Biochemist: The target is alkaline shock protein 23 from Oscillospiraceae: MGESREYMTLPEENGSINISEEVIASIAVGAVREVEGVSGMMTAMGNSVTDLMNNRKNAQKSAKGVKIDATGAALTLDLYLTVEYGHPIPEVAENAQRAVMSSVEAMTGCAVEKVNIHVGGVTLN

The starting design is a 72-residue minibinder: NREQRRLNKKYGRKYKKLGKRLKSKRKKREAEKYSRNMLALSENFFREGFSAEDAEKIMDKAFKRVEKILLN

In silico complex, binder last:
Amino acid sequence: MGESREYMTLPEENGSINISEEVIASIAVGAVREVEGVSGMMTAMGNSVTDLMNNRKNAQKSAKGVKIDATGAALTLDLYLTVEYGHPIPEVAENAQRAVMSSVEAMTGCAVEKVNIHVGGVTLN
Amino acid sequence: NREQRRLNKKYGRKYKKLGKRLKSKRKKREAEKYSRNMLALSENFFREGFSAEDAEKIMDKAFKRVEKILLN
């Protein structure tokens, strides 16, 4: 049992606005979908995110190919993705890092310390 | 959800107008990317139970940050 933080606090003029980790994850997924060579998302266990959307086993909001650590002042994200055959994995990973970092920072105002890209497979079709 | 559709339309127009102000094709593509991210943000805010007022505040701040980035 863990009561980890499910949101990141956004500063503003008269207070703060809390943004959930699920929202940050959605932004990250959207950003990486635009990166050439990324063919899909996976869980840290290697399952397709699309296949898990019908998972009846857990009602919990599990990582959707994105893990977020918001315990510090800046975010650390871990993305688990597949790469399309014919694309150099190091380049795809670097582009994914940049796209996620810039999009999350722009959309949320939260600083991103690190984006770790985990390539769990290569797709051929 | 009526409020979600209102906000999506509002910011869709704002990103379209921003795109017309941008001079490079690369920046126009980035504006389109941010617009899609804004739709994803909106969908998740309303799924997470944010009030329309809170969602709008966050979306407005996000748009202003994007505008500053792309126009500079």

Where do they meet?

Structural biologist: The binder's second and third helices lie against two helical stretches of the target, E22 to E34 and S102 to T108, and reach strand residues around I17. Every structure and binding effect here is computed, not measured.

Biochemist: Binder I69, in helix 3, rests on target A106. Does binding survive I69L intact?

Structural biologist: Yes, it is predicted to. Leucine still covers A106, though the pose shifts and other contacts rearrange. The start remains the working design, which only an improvement replaces.

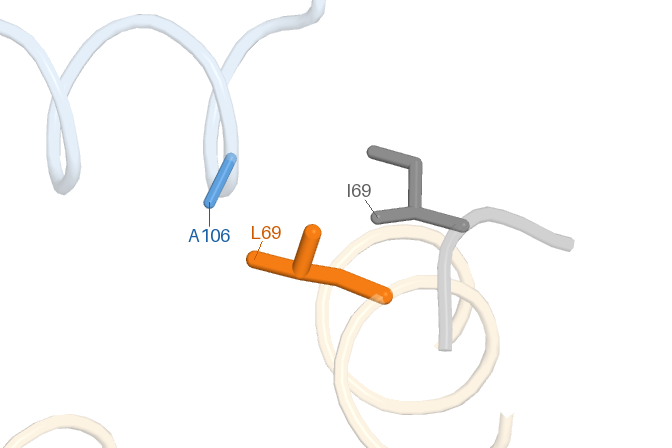
I69L beside target A106, with the old side chain gray, the new one orange and the target blue. The close-ups each come from a single predicted structure, whose polar contacts are dashed; only those that persist from model to model count as bonds in the text.

Biochemist: In helix 2, F45 touches target V23, and E48 sits near the like-charged target E22. What is the verdict on F45D with E48I?

Structural biologist: Unfavourable; predicted binding goes down, and no reliable pose emerges. Placing a charge against hydrophobic V23 may be costly, but neither substitution is isolated.

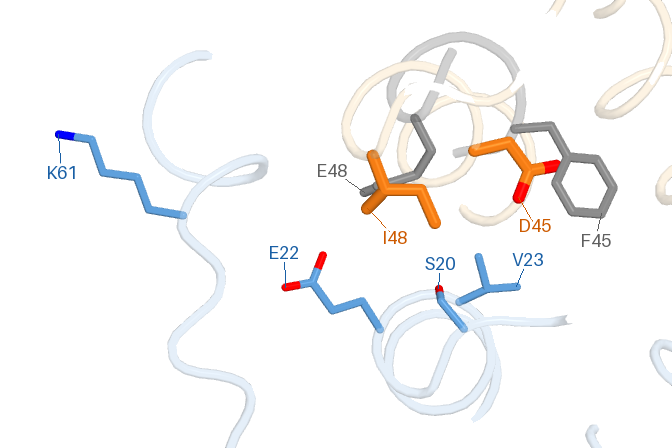
F45D and E48I with target S20, E22 and V23.

Biochemist: Also in helix 2, S35 has no steady partner and N37 touches target M107. Does S35M with N37R reduce the hold?

Structural biologist: No, the modelled hold is about the same. R37 gains a salt bridge to target E34 and a hydrogen bond to S103, perhaps offset by packing lost elsewhere. M35 stays unengaged.

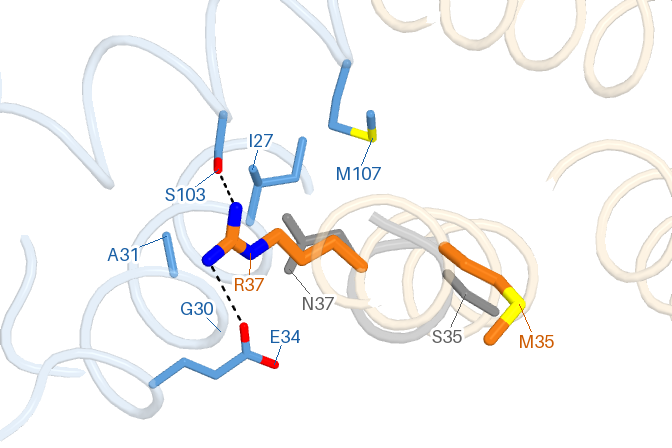
S35M and N37R with target A31, E34 and S103.

Biochemist: R65, in helix 3, hydrogen-bonds to the backbone of target A106 and M107 and lies against T108 and G109. Is R65F less sticky?

Structural biologist: Yes, less sticky in the prediction, with its placement uncertain. Arginine probably satisfies exposed carbonyls at the end of that target helix, which phenylalanine cannot do.

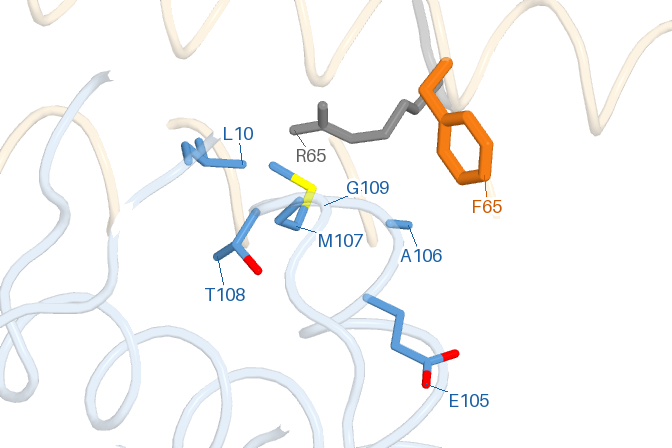
R65F laid onto the earlier pose, near target A106, M107, T108 and G109.

Biochemist: L41, in helix 2, contacts target V23 and I27, while V66, in helix 3, grazes A106 and M107. Does L41W with V66L weaken or strengthen the association?

Structural biologist: It is predicted to weaken it, leaving no trustworthy pose. Both side chains grow, so crowding at either position is plausible.

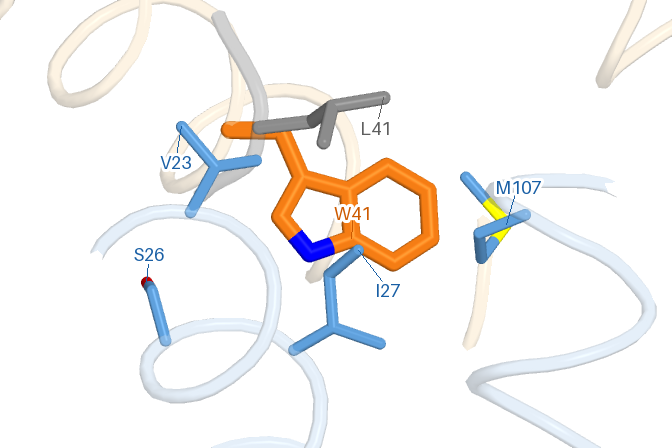
L41W laid onto the earlier pose, near target V23, I27 and M107.

Biochemist: I58, in helix 3, leans on target I17. Say we introduce I58S. Gain, loss or no real change?

Structural biologist: No real change in computed binding. Serine hardly reaches I17, while binder Y34 gains a hydrogen bond to target S102. The lost packing may be minor or compensated.

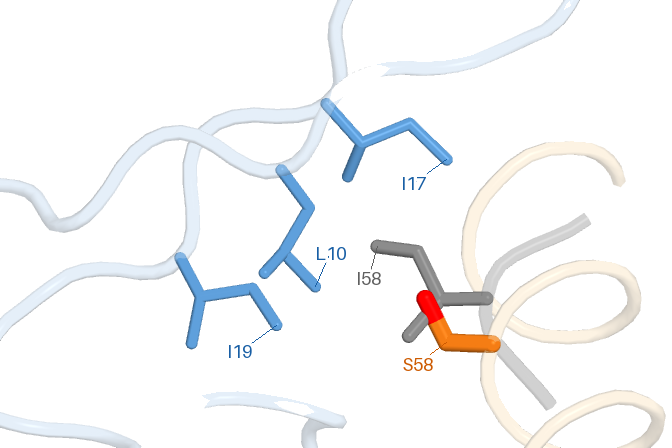
I58S with target I17 and I19.

Biochemist: F50, in the loop between helices 2 and 3, only brushes target I17 and N18. Does binding survive F50Y?

Structural biologist: Yes, and predicted binding improves. Y50 hydrogen-bonds to the backbone of target N18 and S20 and contacts V23. The added hydroxyl probably anchors the loop to that strand. This becomes the working design.

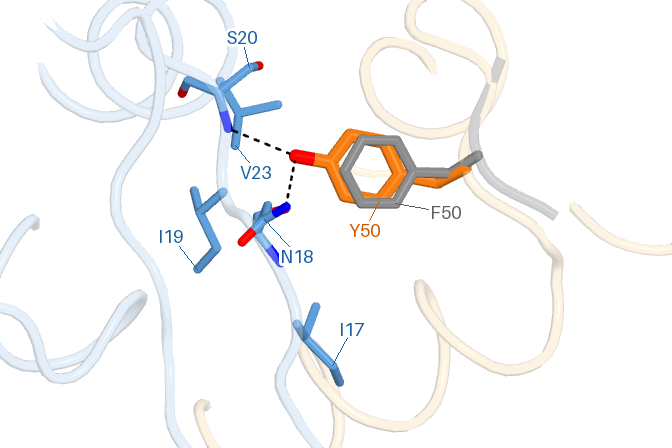
F50Y with target N18, S20 and V23.

Biochemist: A62, in helix 3, sits against target M107. How would you judge A62W?

Structural biologist: Very unfavourable; predicted binding drops sharply, and the binder cannot be placed with confidence. A space that suits a methyl group probably cannot take an indole ring. Alanine stays.

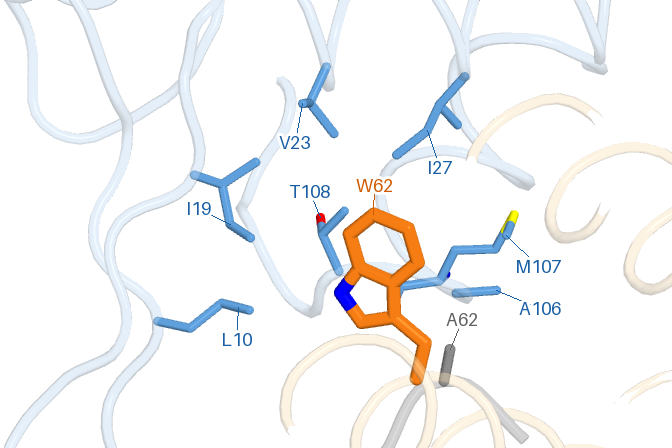
A62W with target I19, I27 and M107.

Biochemist: D54, in helix 3, skims target I17. Does D54T loosen the hold?

Structural biologist: No, the expected hold is essentially unaffected. Threonine also just skims I17, suggesting a peripheral position.

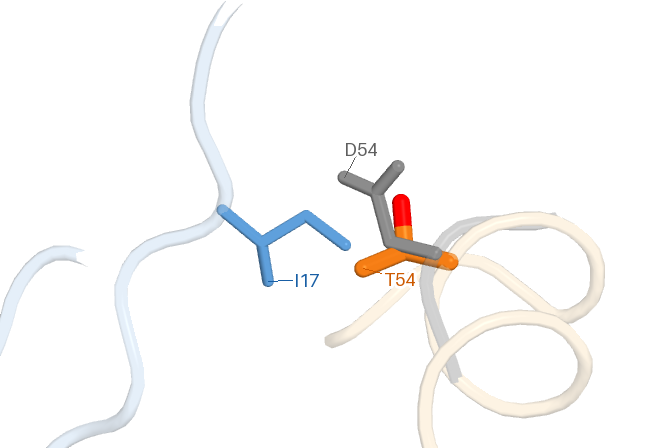
D54T beside target I17.

Biochemist: A40, in helix 2, makes no consistent target contact. Does A40I make the binder less sticky?

Structural biologist: No, it is predicted to be far stickier. I40 reaches target S26 and I27, probably filling space that alanine leaves empty. Nearby, binder N37 switches its hydrogen bond from the target's I27 backbone to S103. A40I joins F50Y in the working design.

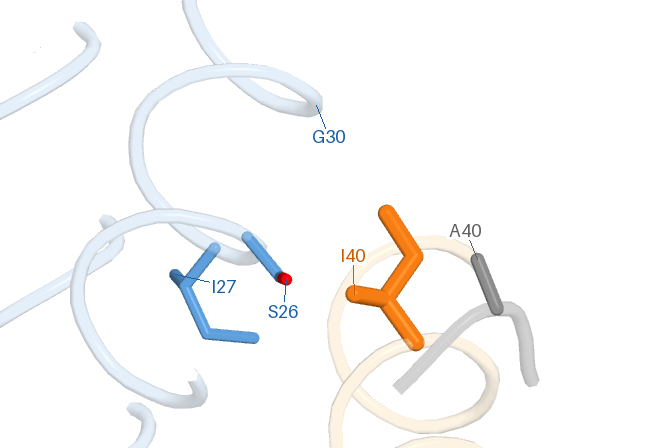
A40I with target S26, I27 and G30.

Biochemist: Binder Y34, in helix 2, covers target A106 and M107. Does binding come through Y34V intact?

Structural biologist: No, modelled binding weakens greatly, with no dependable pose. Valine is probably too short to replace the ring on this hydrophobic patch.

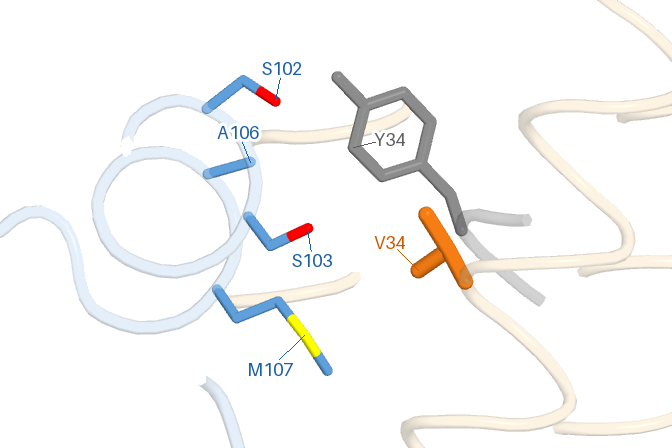
Y34V with target S103, A106 and M107.

Biochemist: Binder N37 now bonds to target S103 and touches M107, while binder F45 contacts target I19 and V23. Suppose we combine N37H and F45L. Gain, loss or neither?

Structural biologist: A predicted gain. H37 keeps both partners, adds packing against target A31 and hydrogen-bonds to E34. L45 retains target V23, and binder I40 extends to G30. Histidine may help by linking both target helices, but either substitution could be responsible. Both enter the working design.

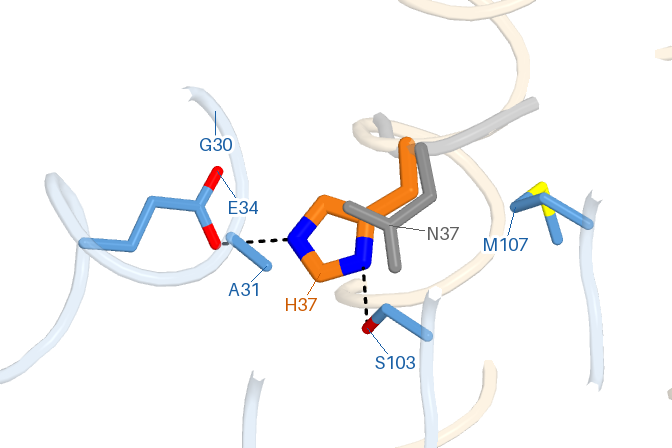
N37H with target A31, E34, S103 and M107.

Biochemist: N8, in helix 1, has no steady target contact, and Y34 still covers target A106 and M107. Does binding survive N8L with Y34F?

Structural biologist: Yes, intact in the prediction. L8 finds no partner, and F34 keeps both contacts. Taken with the valine result, this suggests that the ring matters more than the hydroxyl.

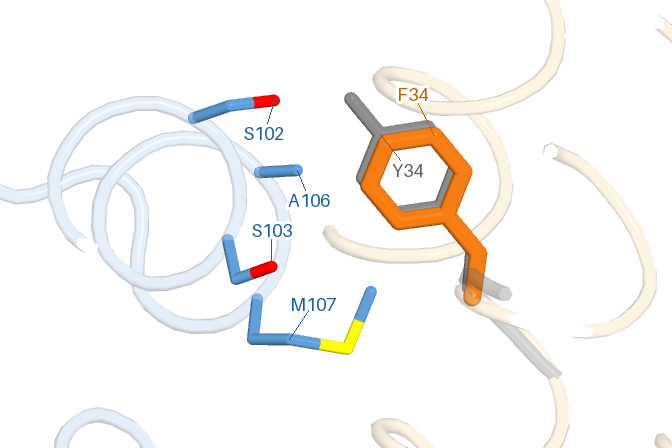
Y34F with target A106 and M107.

Biochemist: Binder E48 lies against target E22 and V23, keeping two negative charges close. What verdict does E48Q get?

Structural biologist: Neutral; computed binding is flat. Glutamine preserves the packing and removes the like charge, so that repulsion seems to cost little.

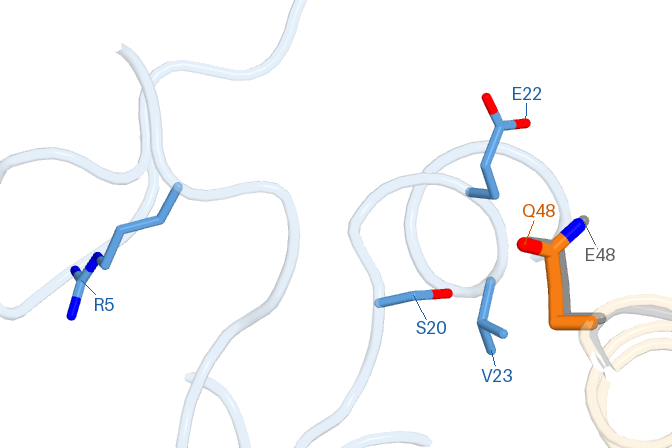
E48Q with target E22 and V23.

Biochemist: Binder H37 engages target A31, E34, S103 and M107, and K57, in helix 3, touches target I17. Does H37Q with K57R reduce the hold?

Structural biologist: No, the predicted hold is much the same. Q37 keeps only S103 and M107, and R57 still meets I17. Histidine's extra contacts may therefore be dispensable, a reason not to credit them with the earlier step's gain.

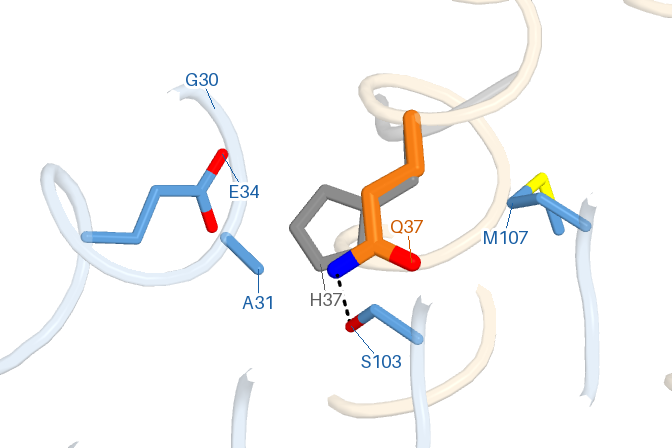
H37Q with target A31, E34, S103 and M107.

Biochemist: In helix 2, K25 lacks a steady partner, and K33 grazes target E34, S102 and S103. Is the binder less sticky with K25P and K33R?

Structural biologist: No, about equally sticky as modelled. R33 hydrogen-bonds to target S102, and P25 remains unengaged. Proline often disrupts helices, so the effects might cancel, or both might be small; the contacts don't settle it.

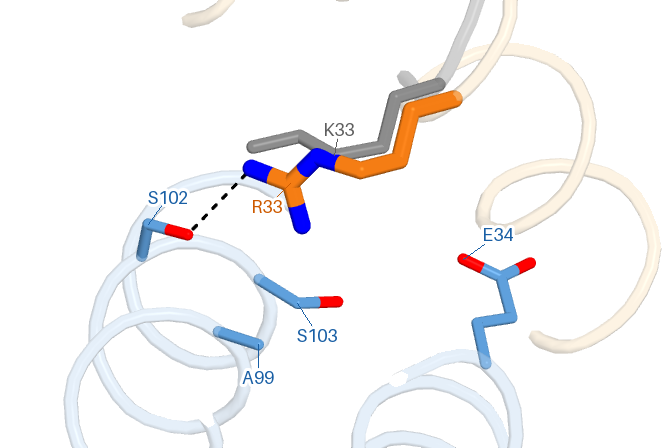
K33R with target E34, S102 and S103.

Biochemist: Binder I69 now only brushes target A106. Does I69W weaken or strengthen the association?

Structural biologist: Neither, by prediction. Tryptophan lies against target E105 and A106, while binder H37 loses its packing with S103. Extra contact at this edge apparently adds little, and the working design stands.

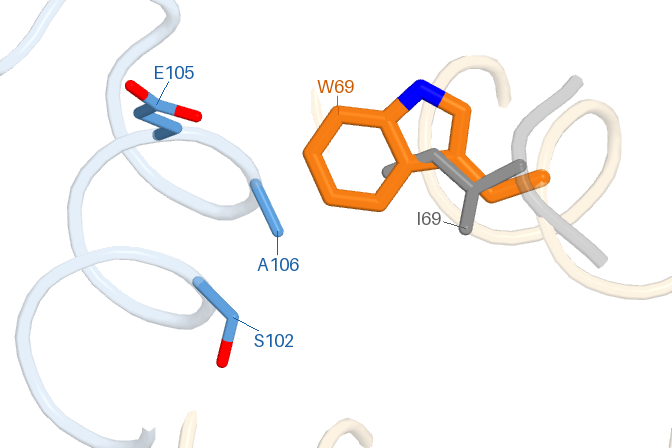
I69W with target E105 and A106.

Biochemist: Which design comes out best overall?

Structural biologist: The one carrying N37H, A40I, F45L and F50Y, which has a confidently modelled interface and is predicted to bind far better than the start: NREQRRLNKKYGRKYKKLGKRLKSKRKKREAEKYSRHMLILSENLFREGYSAEDAEKIMDKAFKRVEKILLN

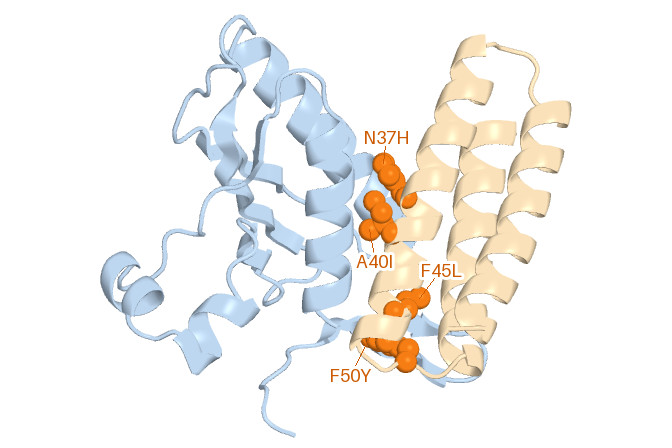
The final complex, with the target pale blue, the binder pale orange and the side chains that differ from the start as orange spheres.

Biochemist: So what does this target want from a binder?

Structural biologist: The predictions favour close hydrophobic packing bordered by hydrogen bonds. Around target A106 and M107, that means an aromatic ring at binder position 34, a small residue at 62, and arginine at 65 to reach the backbone. Along target V23 to G30, they favour isoleucine at binder position 40 and moderately sized hydrophobic residues, such as leucine, at 41 and 45. Tyrosine at 50 suits the target's strand backbone, and histidine or glutamine at 37 suits target S103.

They argue against tryptophan at 62, losing the ring at 34 and removing the hydrogen-bond donors at 65. The pairs F45D with E48I and L41W with V66L are also disfavoured, though the blame within each is unresolved. Binder positions 54, 58 and 69 tolerate the substitutions tried, with little predicted effect on binding.